Researcher: The target is a histidine kinase from a Clostridiales bacterium, possibly just one domain of it: MVKLDQKEVPLNFKELDLNEMLEGIIKRLLPLAKEKNIHIRYEKVKDITATVDEMKLTLAVANLVDNAIKYTPEGGEVEMKLDADHQNVFISVADTGIGIPDDEVARVFERFYRVDKTRDRETGGTGLGLSITHSTIMMHNGSIKVYSKEDEGTTILVRIPIRQNVS

The starting design is a 71-residue minibinder: MSEAERLERELRELAERFERRHPGLYKVYIVPNPNDPNSYNAVVRRPDGTVIAATVRDAEEFREFLREVEQ

Modelled complex:
Amino acid sequence: MVKLDQKEVPLNFKELDLNEMLEGIIKRLLPLAKEKNIHIRYEKVKDITATVDEMKLTLAVANLVDNAIKYTPEGGEVEMKLDADHQNVFISVADTGIGIPDDEVARVFERFYRVDKTRDRETGGTGLGLSITHSTIMMHNGSIKVYSKEDEGTTILVRIPIRQNVS
Amino acid sequence: MSEAERLERELRELAERFERRHPGLYKVYIVPNPNDPNSYNAVVRRPDGTVIAATVRDAEEFREFLREVEQ
């Protein structure tokens, strides 16, 4: 109902094991992280299943991890966490990278989406269409929060309802 | 006035009140979301240099965002 005057393809919501999703993303991106001597940390704490669009959500989170690796200098670290309460799932991607420079603070989401979109178009490759990450989370009725400090790193926190109400 | 204009005005008023409660300590930015015309990207720098940002869809979400920023 939110976008009544727009044409859009509905999400394909199905039950998904989010631990398996994250482990798959890490496995695919591990070679890239190893090339930069970046350590990826993820520890399963509990079983978490949610109703999501597997393909779109996997791509959205993979773009976040890819971005974390890109902006983290050699020898750094990327930490992923998965948690939930009775209403929401929380996915965290934290890096020890360069953070957001003082002169780019107001444009934090633009750096997140626009730069990678341009490179993706030119190369057809590693950018992975990061421009859709934010819209995918919004279409799941979720939210994205960014915490960053220059030269200390960036944390992206994604919140998604465990279940999607059908209306 | 349109719903979008009403929301933007309300967010700006909340941001101004927040900044007045904390003179010189915070900068609040409210930026249209190019990927969703019904939402805004809120960005704040804390006094310790930490940047917190989130997308908000209404005034209630923005109030929650500002409460988190104060903590």

How does it sit?

Modeller: All structures and binding outcomes here are computed predictions, not assay measurements. The binder's third strand pairs with the target's sheet, V51 and A53 making backbone hydrogen bonds to target S148 and V146. Its second strand lies against the target's stretch from D102 to F109, and its second helix reaches target K145 and Y147.

Researcher: Binder N41, on the second strand, rests against target F109. What does N41Q do?

Modeller: Predicted affinity is about the same. The longer amide keeps F109 and hydrogen-bonds to target Y113, but binder A54 and R57 lose contacts, perhaps cancelling the gain. The starting design remains the current lead.

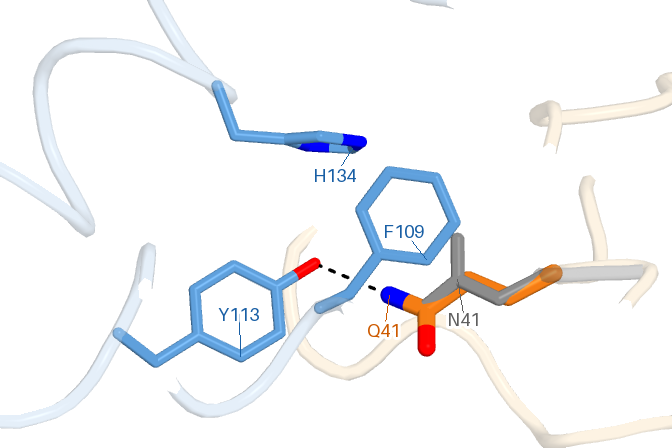
N41Q near target F109, Y113 and H134, with the old side chain gray, the new one orange and target residues blue. Only one of the repeated predictions is pictured each time, with dashes for its possible hydrogen bonds; the text goes by what most predictions agree on, which may be fewer bonds.

Researcher: R45, on the same strand, forms a salt bridge with target D102, hydrogen-bonds to its backbone and leans on V105. What about R45A?

Modeller: Computed binding goes down sharply, and the mutant has no reliable pose. A methyl group cannot replace that long, positive side chain, which probably anchors the binder to D102.

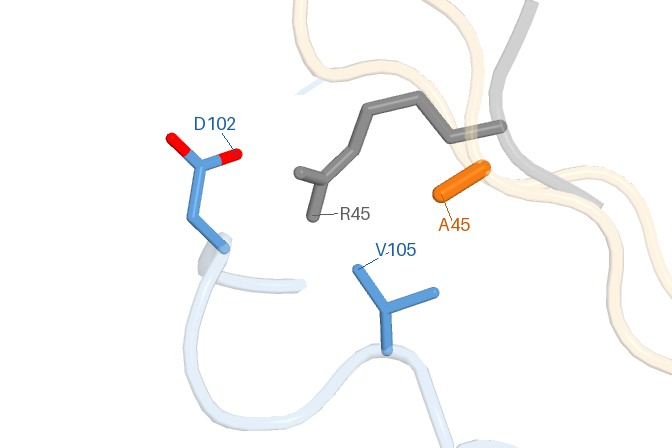
R45A laid onto the earlier pose, with target D102 and V105.

Researcher: Take V43L, R45Y, A53G and A54S together. Besides R45's contacts, V43 touches target V105 and V108, A53 touches F109, and A54 touches K145.

Modeller: This mutant ranks far worse, with no convincing placement. Losing the charge at 45 is a plausible cause, and glycine may loosen the pairing strand, but the effects cannot be separated.

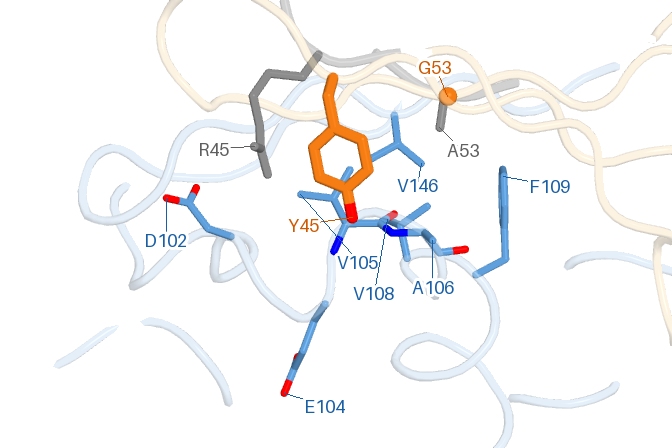
R45Y and A53G laid onto the earlier pose, with target residues including D102, V105, F109 and V146.

Researcher: And D36W, D48G, A53M and R57A? Among the loop residues, D36 has no steady partner, D48's backbone bonds to target K149, and R57 bonds to target G142's backbone near R159. A53 sits against F109.

Modeller: Predicted affinity falls steeply. W36 spreads over target H134, M138 and their neighbours, while M53 reaches V108, F109, F112 and Y113. G48 keeps the backbone bond, but A57 has no steady contact, and binder A54 and T55 lose packing. The added bulk may disturb the fit, though no single mutation can be blamed.

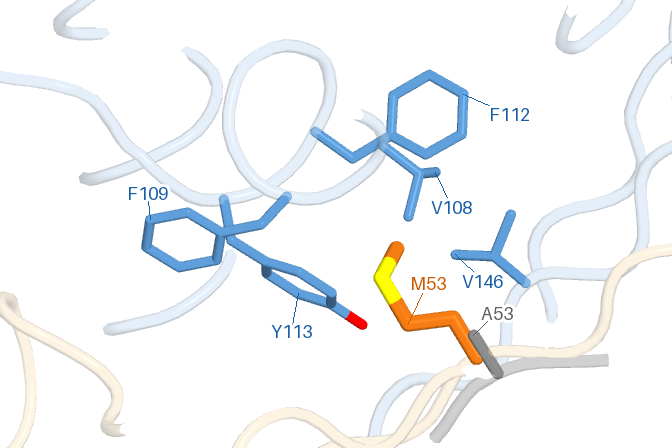
A53M with target V108, F109, F112, Y113 and V146.

Researcher: What if V43A trims the valine that meets target V105 and V108?

Modeller: The ranking hardly moves. Alanine loses V108 but still touches V105, suggesting that the V108 contact contributes little. The current lead stays.

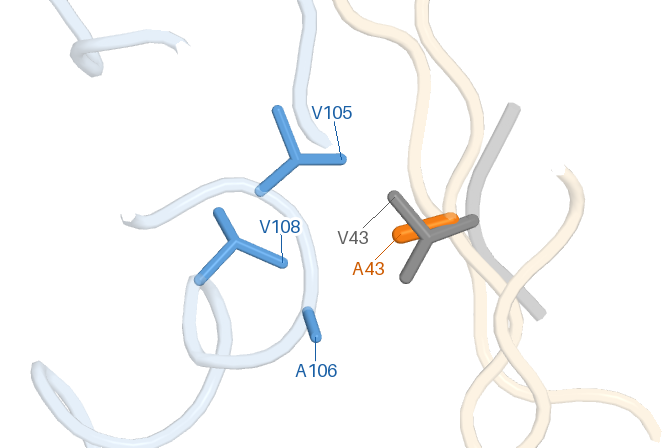
V43A with target V105, A106 and V108.

Researcher: E68, on the second helix, makes a salt bridge with target K145, and both hydrogen-bonds to and rests on Y147. How does E68V fare?

Modeller: It ranks much worse. Valine still touches Y147 but can form neither polar bond, so the carboxylate appears to be what matters.

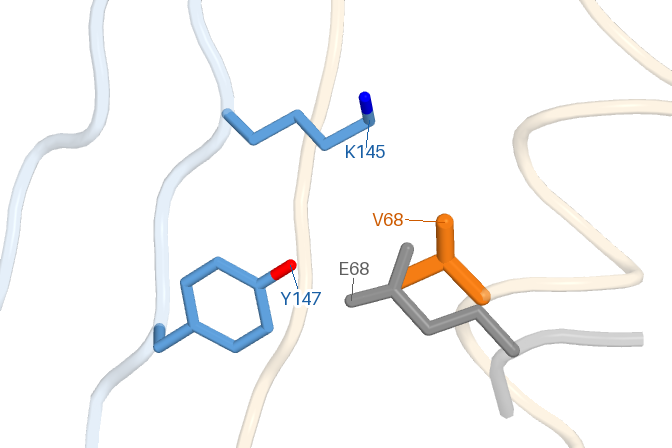
E68V with target K145 and Y147.

Researcher: V51 pairs with target S148 and lays its side chain on V105. What happens with V51F?

Modeller: Computed binding goes down a long way. The pairing survives, and the ring additionally reaches target I100, V108 and V146. It may be too large for this space, however much surface it touches.

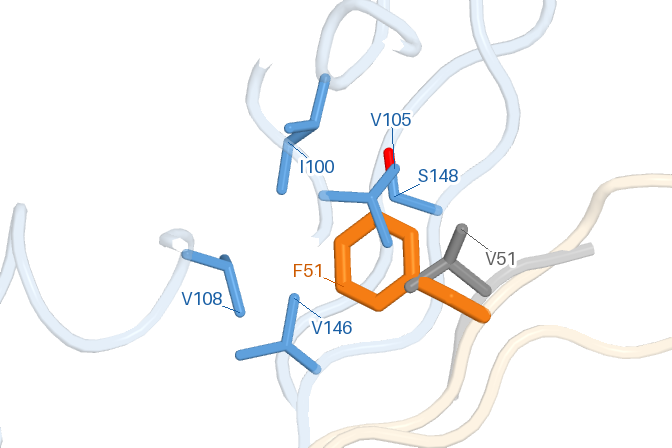
V51F with target I100, V105, V108, V146 and S148.

Researcher: A54, further along that strand, touches target K145. What about A54T?

Modeller: Predicted affinity rises, and this mutant becomes the current lead. Threonine trades the K145 contact for a hydrogen bond to target I144's backbone. That probably secures the end of the pairing, and its branched side chain also suits a strand.

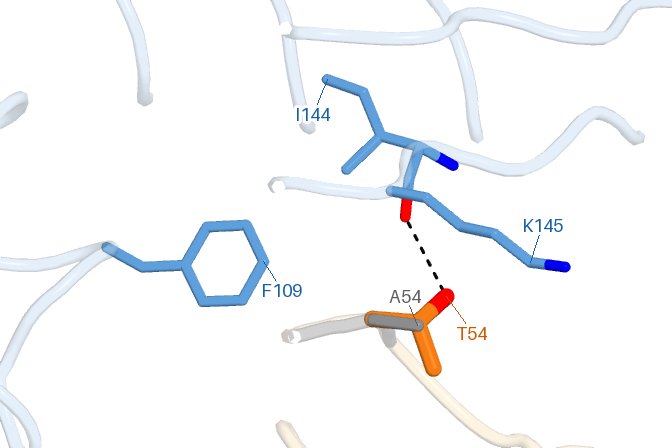
A54T with target F109, I144 and K145.

Researcher: What does V51N do to the valine lying against target V105 and S148?

Modeller: The mutant ranks worse. Asparagine keeps those contacts and hydrogen-bonds to target D102. Binder V43 gains A106, but Y29 comes off V105 and A106, and N41 comes off F109. Those losses may outweigh the new bond.

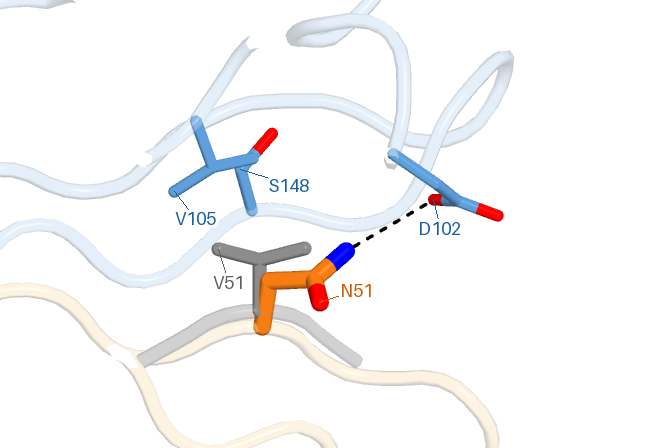
V51N with target D102, V105 and S148.

Researcher: Consider Y29R, R45K, T50I and I52V. In the current lead, first-strand Y29 covers target V105 and A106, R45 meets D102 and V105, T50 grazes S148 and K149, and I52 rests on Y147.

Modeller: Computed binding goes up, and the whole set is carried forward. K45 keeps the D102 salt bridge, and R29 just brushes that acid. I50 settles against target Y147 and K149, while V52 retains Y147. Elsewhere, binder N35 bonds to F109's backbone and V43 moves from V108 to A106, as N41 and A53 leave F109. Better hydrophobic cover on Y147 and positive charge near D102 could both help, but neither is isolated.

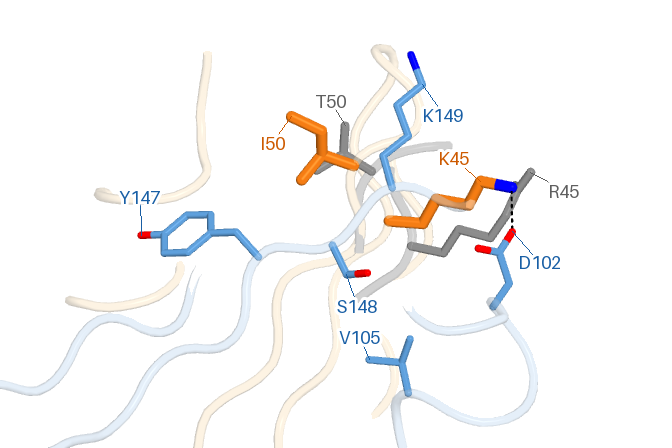
R45K and T50I with target D102, V105, Y147, S148 and K149.

Researcher: V52 now sits on target Y147. How about V52P?

Modeller: There is a large fall in predicted affinity. Proline still touches Y147, so the contacts don't explain it. Its constrained backbone and missing amide hydrogen probably suit the strand poorly.

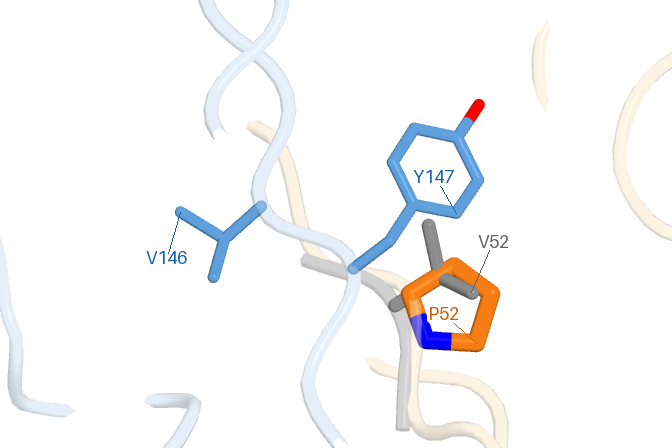
V52P with target V146 and Y147.

Researcher: What about G49S, V52Q, A53V and R57E? G49 skims target S148 and K149, V52 touches Y147, A53 pairs with V146, and R57 bonds to G142's backbone.

Modeller: Together they rank far worse. S49 and Q52 keep similar contacts and V53 adds target V105, but E57 has no steady partner and binder I50 loses Y147. Disturbed packing along the strand is one possibility, with no individual cause established.

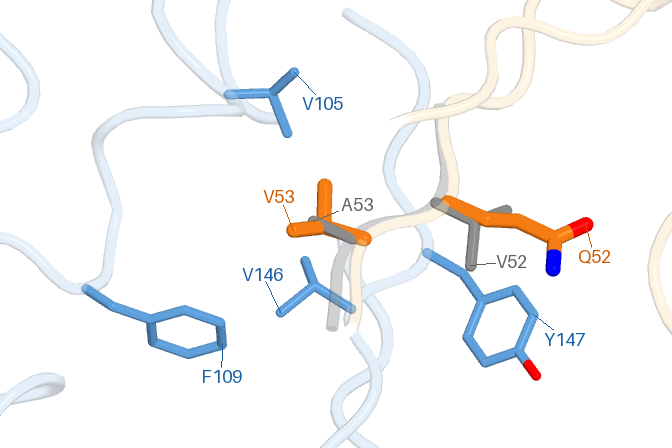
A53V and V52Q with target V105, F109, V146 and Y147.

Researcher: Take N35D, V43F, R46Q and V52K. N35 bonds to target F109's backbone, V43 touches A106, R46 only brushes Y147, and V52 lies against it.

Modeller: Computed binding goes down heavily, and the pose becomes uncertain. Aspartate cannot donate a hydrogen bond as asparagine does, and phenylalanine may crowd the target's helix, but these are guesses about a combined change.

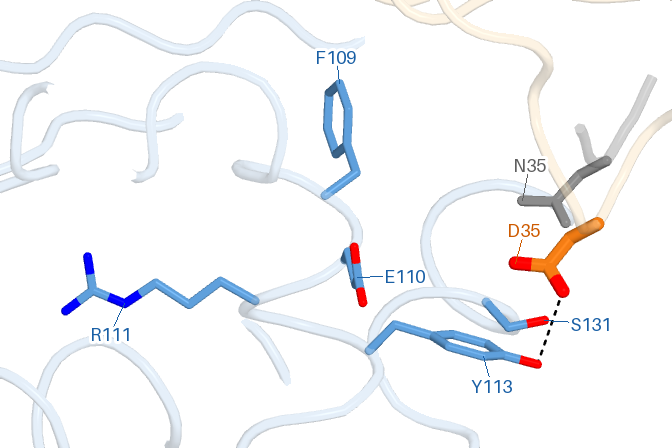
N35D with target F109, E110, R111, Y113 and S131.

Researcher: In the current lead, V51 touches target D102 and V105 and pairs with S148. What does V51A do?

Modeller: Predicted affinity is essentially unchanged, so valine stays. Alanine gives up D102 but keeps V105 and the pairing, which suggests that little bulk is needed here.

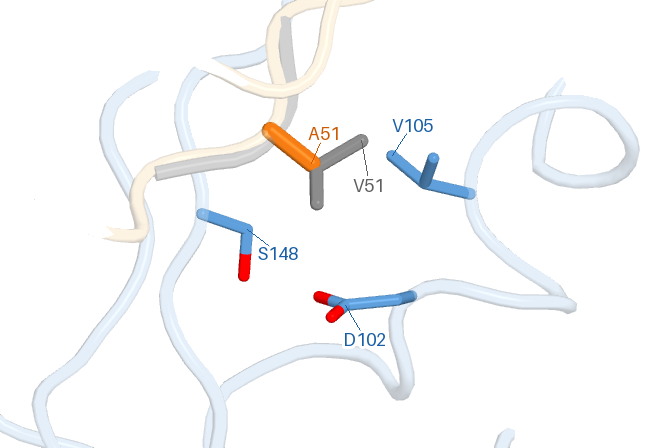
V51A with target D102, V105 and S148.

Researcher: And P34E, R46D, V52L and A53D? Loop residue P34 rests on target E110, R46 and V52 meet Y147 as before, and A53 pairs with V146.

Modeller: The mutant ranks much worse and finds no dependable pose. E34 might repel target E110, and D53 would put a charge beside a hydrophobic patch. Any of the mutations could contribute.

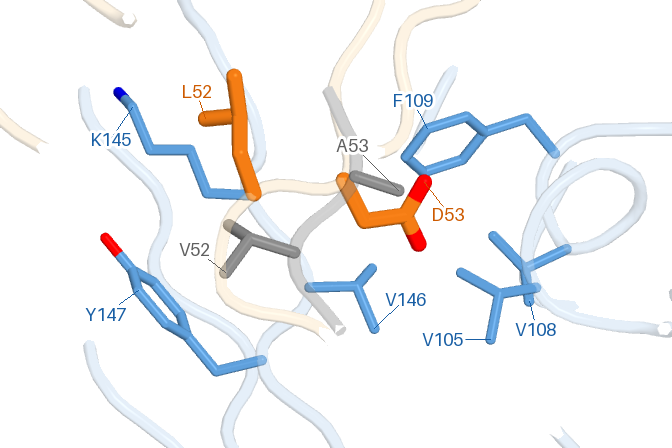
A53D and V52L laid onto the earlier pose, with target V105, V108, F109, K145, V146 and Y147.

Researcher: What about V51L, where valine meets target D102, V105 and S148?

Modeller: Computed binding goes down. Leucine keeps V105 and S148, but the binder shifts: N35 loses its bond to F109 and V43 leaves A106, while N41 regains F109. As with phenylalanine, a larger hydrophobic side chain seems to fit poorly.

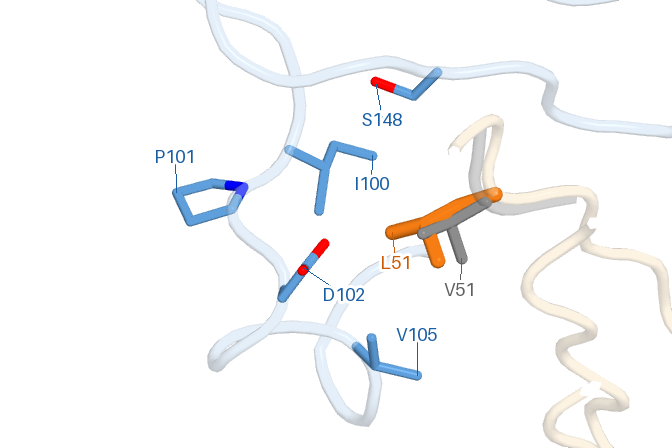
V51L with target I100, P101, D102, V105 and S148.

Researcher: How does V52Y fare, replacing the valine on target Y147?

Modeller: Predicted affinity falls sharply. Tyrosine touches Y147, but the pose moves. Binder N41 and A53 regain F109, while N35, V43 and D48 lose their holds on target F109, A106 and K149. The ring probably needs more room than this arrangement allows.

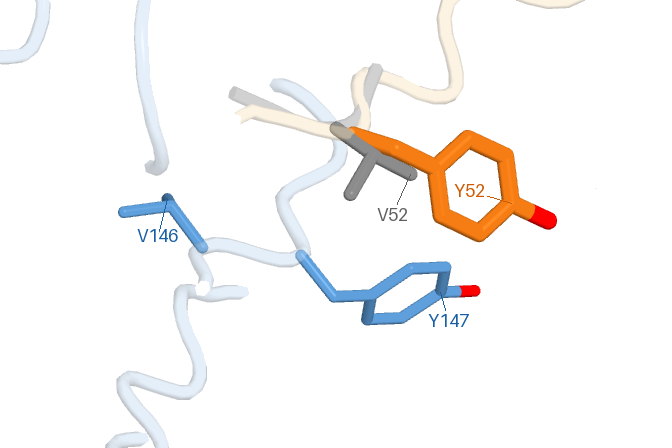
V52Y with target V146 and Y147.

Researcher: What does V51N do in the current lead, with that valine against target D102, V105 and S148?

Modeller: It ranks better and becomes the current lead. N51 again hydrogen-bonds to D102 while keeping V105 and S148. Binder T55 gains F109, and R57 loses its bond to G142. Earlier, this mutation cost the packing of binder Y29 and N41. That packing is already gone here, so the new bond may come at less cost.

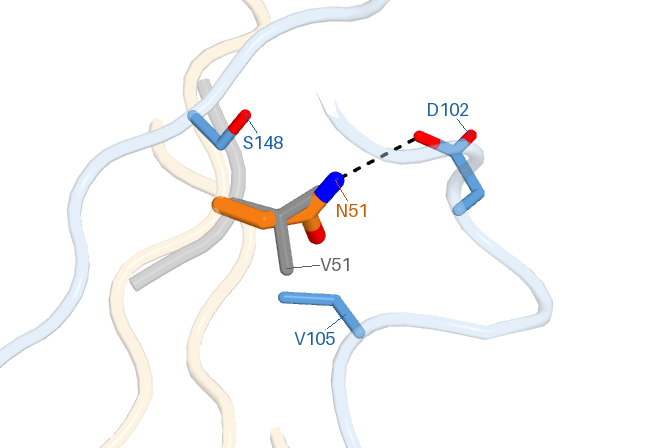
V51N with target D102, V105 and S148.

Researcher: G49, at the start of the third strand, skims target S148 and K149. What about G49R?

Modeller: Computed binding goes down by a wide margin. Arginine makes the same faint contacts, so they offer no explanation. Glycine may permit a tight turn into the strand, or the new charge may repel K149.

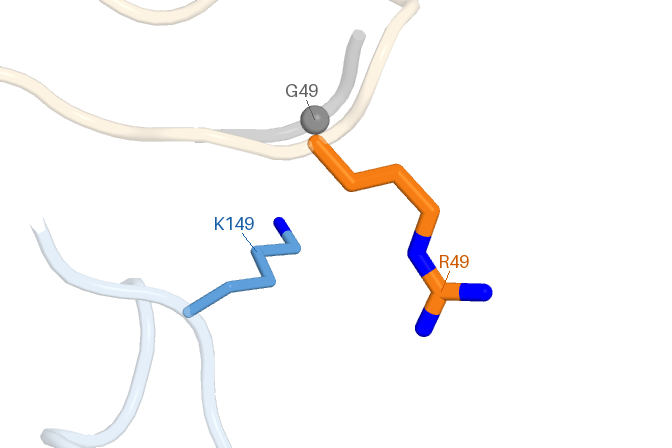
G49R with target K149.

Researcher: Which design is best overall?

Modeller: The one carrying Y29R, R45K, T50I, V51N, I52V and A54T. It ranks far better than the start, and its predicted interface is confident. Its sequence is: MSEAERLERELRELAERFERRHPGLYKVRIVPNPNDPNSYNAVVKRPDGINVATTVRDAEEFREFLREVEQ

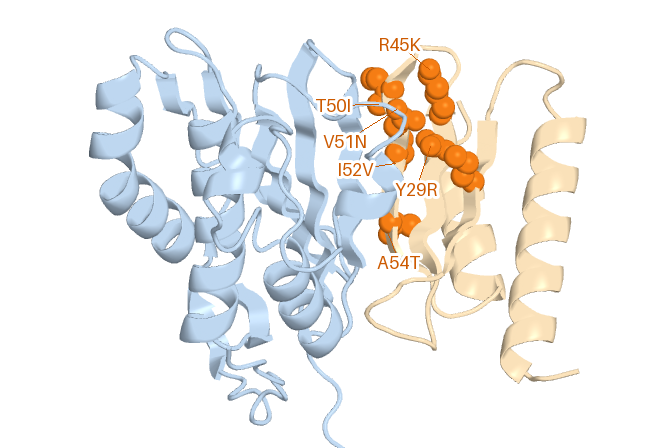
The final complex, target pale blue and binder pale orange, with side chains that differ from the start as orange spheres.

Researcher: So what does this target want from a binder?

Modeller: The predictions favor a strand paired with target V146 and S148 through binder positions 53 and 51. Threonine at 54 extends the bonding to target I144, and T55 meets F109 and H134. Compact, branched hydrophobic residues at 50 and 52 cover target Y147. Position 43 can be valine or alanine against V105, and 51 favors a modest side chain, with asparagine helping only in the later background.

Complementary charges flank that strand. Target D102 favors a positive residue at binder 45, joined in the best design by hydrogen bonds from R29 and N51. Target K145 and R159 face the second helix, where glutamate at 68 appears important and E64 also pairs with R159.

The predictions disfavor stripping the charge from 45 or 68, large hydrophobic residues at 51, proline or tyrosine at 52, and arginine in place of G49. Keeping alanine at 53 is prudent, though its replacements appear only alongside other mutations.